Q: The target is a DUF7718 domain-containing protein from unclassified Elusimicrobiota: MAIKEFLKKLGTLHKDRLRVKIETQKGKVKSFVIQYEAKIDEHWYQIVRYDCAHNYVHRDLIAPDGSKEKKPIFLSTLEQALLYAEQDLEDRWEWYREHFERRKKK

The starting nanobody, numbered sequentially like the target, is: EVKLVESGGGLVQPGGSLRLSCAASGSLSRFIFIGWYRQTPGKQRDLVADIDLNGQPDYGDSVKGRFTISRDNTKNTVYLQMNSLKPEDTAVYYCYGLGFGGQKYWGQGTQVTVSS

The two are predicted to dock like this:
Amino acid sequence: MAIKEFLKKLGTLHKDRLRVKIETQKGKVKSFVIQYEAKIDEHWYQIVRYDCAHNYVHRDLIAPDGSKEKKPIFLSTLEQALLYAEQDLEDRWEWYREHFERRKKK
Amino acid sequence: EVKLVESGGGLVQPGGSLRLSCAASGSLSRFIFIGWYRQTPGKQRDLVADIDLNGQPDYGDSVKGRFTISRDNTKNTVYLQMNSLKPEDTAVYYCYGLGFGGQKYWGQGTQVTVSS
């Protein structure tokens, strides 16, 4: 069992990051968490989370009130699911941030 | 090289409907996501809708319930049915695809104008 954990900066303002945890065994992904976090009004918020909880991969959209909207991700391997999650967040983090901010201001 | 070509944009009155098409020059199976972004002048592109390789759609809050995304794998085409159009839906609509290797594909854009 090997565990890799790290933060990856998004953008140039030091206000957006991915939190990544990947667990491997015998060269295969056994579980992962990838979470987009944003600094808004000097506080860090969890915005989007992908993980393997409950025996399936899912994406949680996390609202400012803490409620979550789940989307199941059906791919043949955890490696493909990890790539799916990674590419989604690296490509769309700004959209996710703006969506969260609009809901926070309601 | 995969190319995405949009069609179906135009001028429509409020409350009207349009159907956009995005034809891919190759198989849709190469995309994790394929769908539509829109952009108004001076603003960042905003997600309208996309559909993943399992056929699961995602919609922006402002279009949910009014727009429907679908895909036809035999024609390598993605459709956006836009109903109950509002002036705020006026934008350039871009077809967008994201591949597994992080490859990003953008169409040329098609103008949708909702005005009386």

A: All structures here are predicted, and effects on binding are computed from their interfaces rather than measured.

Q: The first step is N54F+Q56D, in the nanobody's CDR2. What happens?

A: Computed binding goes down. In the starting design, N54 lies against target F74 and hydrogen-bonds to its backbone, while Q56 rests on target K71 and bonds to the backbone of P72. Phenylalanine cannot make such a bond, and aspartate is shorter than glutamine and cannot donate one. The variant has no reliable placement, and either mutation could be responsible. The starting design remains the template.

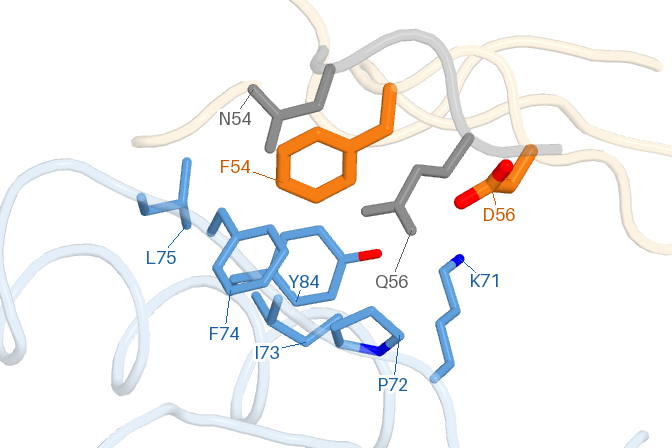
N54F+Q56D near target K71, P72 and F74, with old side chains in gray, new ones in orange and target residues in blue. Here and below, any dashes link polar atoms that lie close in one sampled model; the text counts only contacts that most of the models share.

Q: What about F33L+L98V, in CDR1 and CDR3?

A: The pair is expected to reduce affinity. Nanobody F33 sits against Y84 and D88 on a target helix, and L98 against its Q87. Both replacements are smaller and may leave that surface poorly covered, but the modelled complex is too uncertain to show this or to separate their effects.

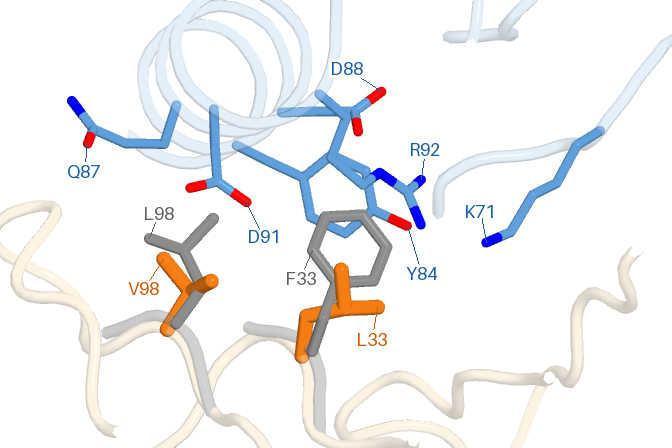
F33L+L98V laid onto the template's pose, near target Y84, Q87 and D88.

Q: And L53I, in CDR2?

A: Computed binding goes up sharply, and this becomes the template. The leucine leans on target L75, whereas the isoleucine only grazes L75 and Y84. Those contacts do not explain so large a gain. Isoleucine branches closer to the backbone and might steady the loop.

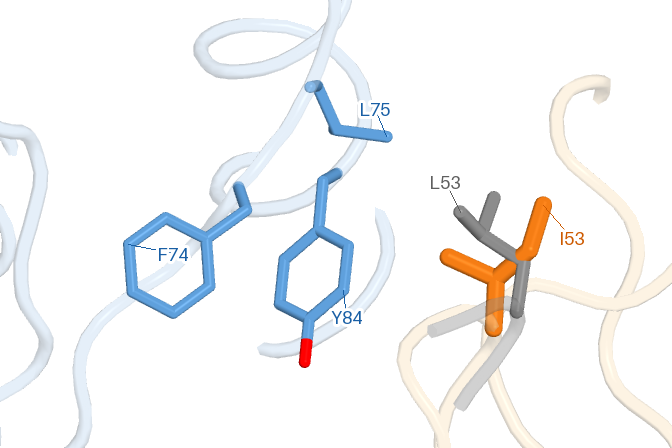
L53I beside target F74, L75 and Y84.

Q: What does G102R do in CDR3?

A: It lowers predicted affinity, so it is dropped. The glycine's backbone hydrogen-bonds to target Q87. Arginine instead lies along Q87 and forms salt bridges with target E86 and E90. Exposed charge pairs often contribute little, and these may not repay the loss of the backbone bond or of glycine's flexibility.

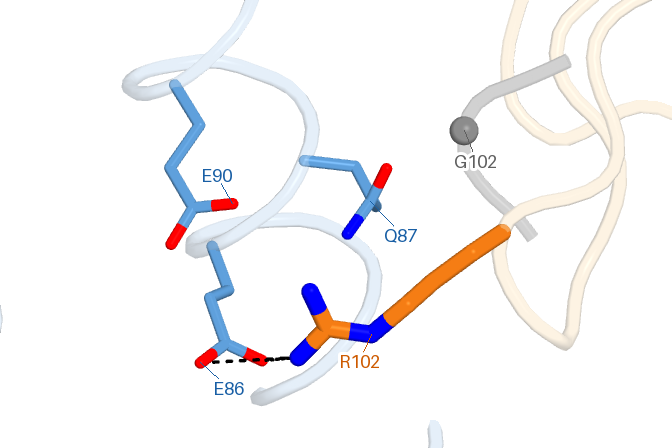
G102R with target E86, Q87 and E90.

Q: How does D58S fare in CDR2?

A: Computed binding goes down steeply. In the template, D58 forms salt bridges with target R59, K71 and R92, while the short, neutral serine only brushes R92. Other links vanish too: nanobody Q56 loses its bond to target P72, and nanobody Y96 and K104 lose their hydrogen bond and salt bridge to target D91. The negative charge appears to anchor the wider interface.

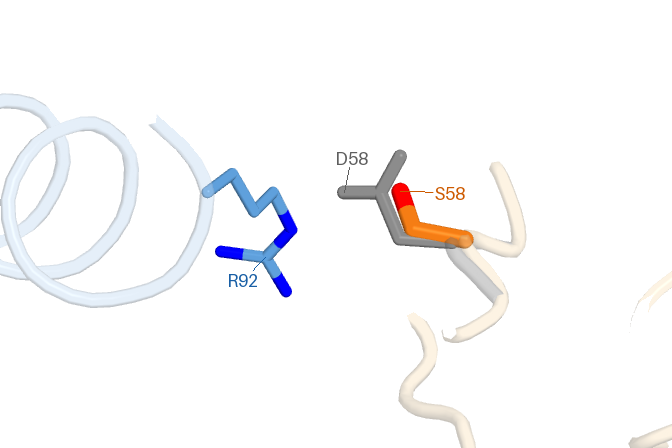
D58S near target R92, with the old binder laid onto the new pose.

Q: What comes of F33W?

A: It is expected to enhance affinity and joins the template. The phenylalanine contacts target Y84, D88 and R92. Tryptophan spreads against D91 and R92 and hydrogen-bonds to D88, which its ring NH allows and phenylalanine cannot do. Nanobody Y96 also settles against target D91, although nanobody D58 gives up its salt bridge to R92. A broad ring with a donor seems to suit this charged patch.

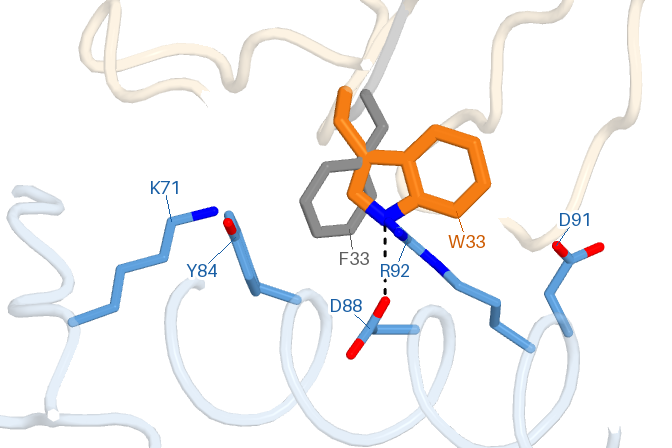
F33W among target Y84, D88, D91 and R92.

Q: And W33I at that same position?

A: Predicted affinity falls a long way, and the tryptophan stays. Isoleucine has neither a donor for target D88 nor a flat face for D91 and R92. No dependable pose emerges, so the reason is an inference, but a need for an aromatic ring would also fit the earlier pair containing F33L.

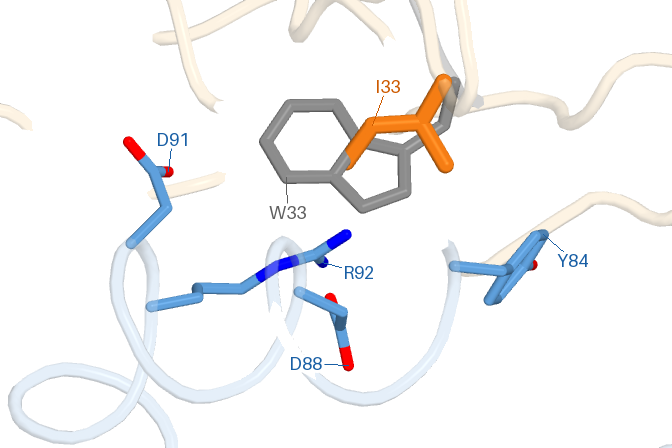
W33I laid onto the template's pose, near target D88, D91 and R92.

Q: The next step is D50T+Q56L, both in CDR2. What is the result?

A: Computed binding goes up, and both mutations are carried forward. At nanobody position 50, a salt bridge with target R92 becomes a hydrogen bond. L56 keeps the glutamine's contact with target K71 and P72, without the backbone bond.

Elsewhere, nanobody D58 regains its salt bridge to R92, D61 forms one with target R102, and the backbone of L47 bonds to target W95, while nanobody D52 loses some packing against K71. Removing one acid may free R92 to pair with another, but neither mutation can be credited alone.

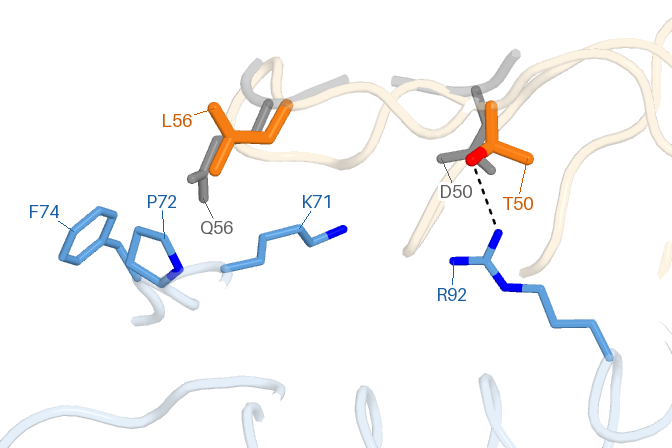
D50T+Q56L with target K71, P72 and R92.

Q: What happens with G102L?

A: It is expected to reduce affinity greatly. The glycine now only skims target Q87. Leucine presses against it, and the backbone of nanobody G101 gains a bond to it, but nanobody L98 loses Q87, W33 loses target D91, and L47 loses its backbone bond to target W95. As with arginine, a large side chain here seems to cost more than it adds, perhaps by shifting CDR3.

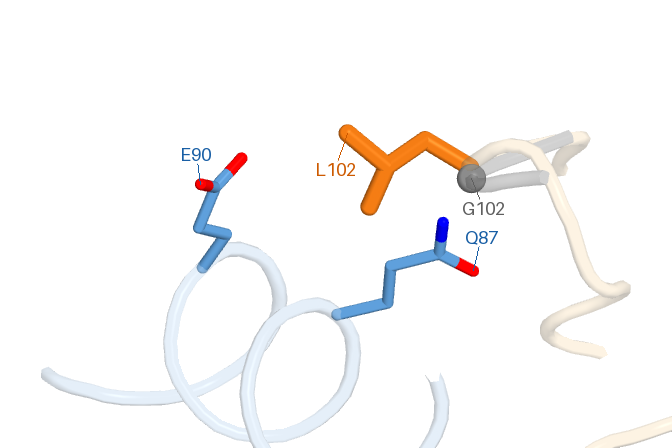
G102L beside target Q87 and E90.

Q: What about N54W?

A: Computed binding goes down by a wide margin, and the prediction cannot place the nanobody with confidence. Asparagine fits against target F74 and bonds to its backbone, and tryptophan is probably too bulky to do the same. That agrees with the pair containing N54F, and here position 54 is the only change.

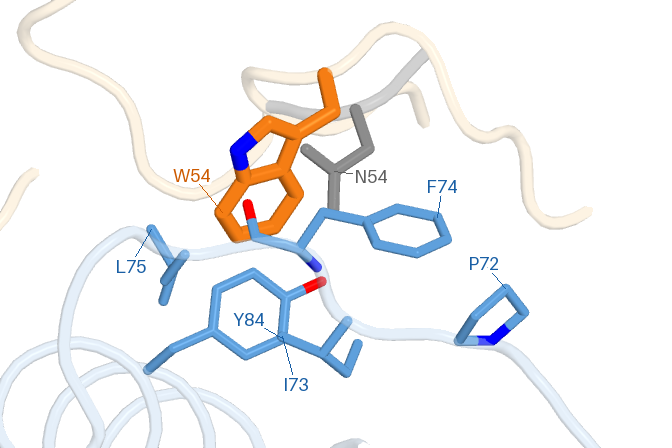
N54W near target I73, F74 and L75.

Q: Does G101V in CDR3 change anything?

A: Predicted affinity is about level, so the template is kept. Glycine and valine alike make only glancing contact with target Q87. The backbone of nanobody G102 picks up a hydrogen bond to Q87, with no evident benefit. Position 101 seems to lie at the rim of the interface.

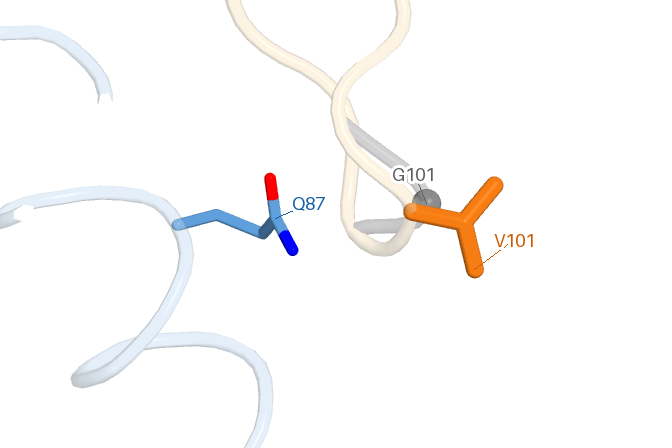
G101V near target Q87.

Q: And L56N?

A: Computed binding holds steady, and the leucine stays. Leucine rests on target K71 and P72, while asparagine reaches only K71. Since a polar residue serves about as well, hydrophobic contact with P72 does not look essential.

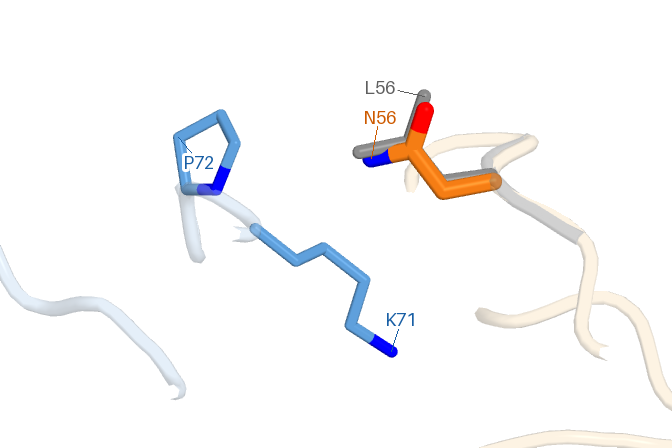
L56N with target K71 and P72.

Q: What follows from L98P?

A: Affinity is expected to drop. The leucine spans target Q87 and D91, and proline keeps only D91. Nanobody F100 gains contact with target Y84, but nanobody D52 loses its hydrogen bond and packing there, and W33 comes away from target D91. Proline's short reach and rigid backbone may unsettle its neighbours, and a need for reach would also fit the pair containing L98V.

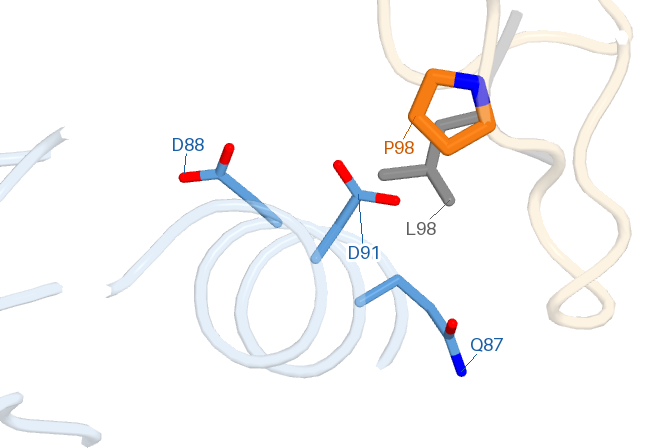
L98P beside target Q87, D88 and D91.

Q: How does D58R turn out?

A: Computed binding goes down heavily, with no trustworthy model of the complex. The aspartate pairs with target R59, K71 and R92, so arginine would bring a positive charge into a positive cluster. Repulsion is likely, and the serine result suggests that losing the acid is costly in itself.

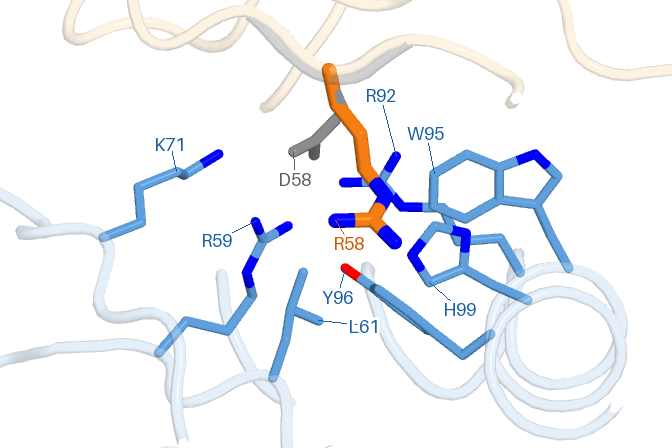
D58R laid onto the template's pose, near target R59, K71 and R92.

Q: What about G101S?

A: It leaves predicted affinity essentially unchanged and is not adopted. Serine, like glycine, hardly meets target Q87, and the backbone of nanobody G102 again bonds to that residue. Together with valine, this suggests that position 101 accepts small side chains, polar or not.

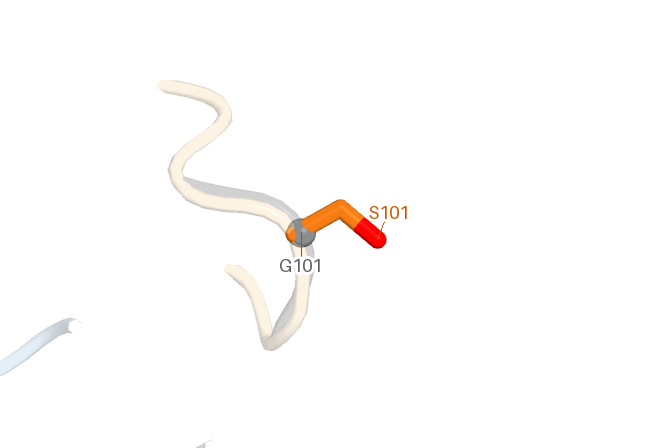
G101S, with no target residue close enough to be drawn.

Q: And I32L, in CDR1?

A: Computed binding goes down. Both side chains lie against target Y84 and Q87, so the visible difference is nearby: nanobody W33 loses contact with target D91, and nanobody D52 no longer bonds to or rests on Y84. Isoleucine's branching may help hold those residues in place.

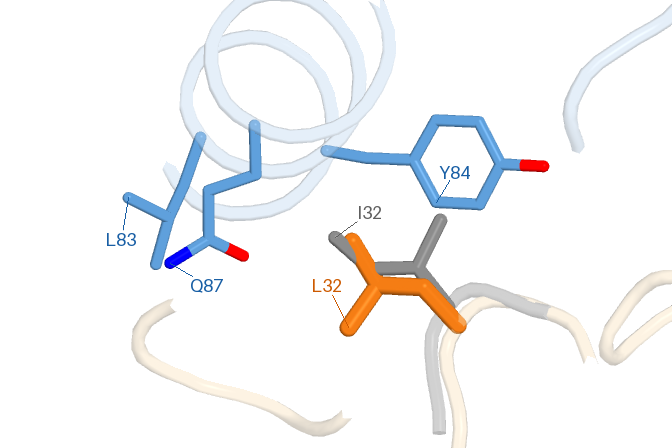
I32L with target L83, Y84 and Q87.

Q: Which design comes out best?

A: The template carrying F33W+D50T+L53I+Q56L does. Its interface is predicted with confidence, and its computed binding is far stronger than that of the starting design. Its sequence is: EVKLVESGGGLVQPGGSLRLSCAASGSLSRFIWIGWYRQTPGKQRDLVATIDINGLPDYGDSVKGRFTISRDNTKNTVYLQMNSLKPEDTAVYYCYGLGFGGQKYWGQGTQVTVSS

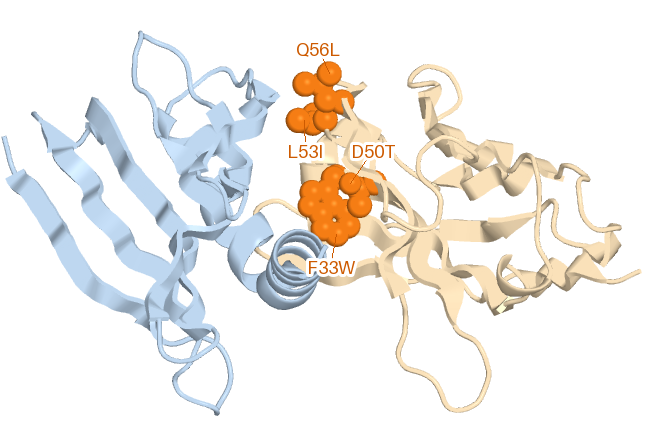
The whole final complex, with the target in pale blue, the nanobody in pale orange and side chains that differ from the start as orange spheres.

Q: What does this target want from a binder?

A: The predictions favor an acid at nanobody position 58, facing target R59, K71 and R92, and a large aromatic at 33, best of all tryptophan, which bonds to target D88 and covers D91 and R92. They prefer isoleucine to leucine at both 32 and 53, around target Y84, with I53 also nestling against target L75 in the final model. They also favor asparagine at 54 for the backbone of target F74, leucine at 98 across target Q87 and D91, and glycine at 102.

Nanobody T50 and L56 are favored as a pair, though asparagine serves about equally at 56, and position 101 tolerates valine or serine. The model also uses nanobody D52 against target K71 and Y84, L47 against W95, D61 against H99 and R102, and Y96 and K104 against D91, but none of these is varied.

The predictions argue against removing or reversing the charge at nanobody position 58, an aliphatic side chain at 33, bulk at 54 or 102, and proline at 98. They reward a new local contact only when the surrounding fit holds up, and not always then.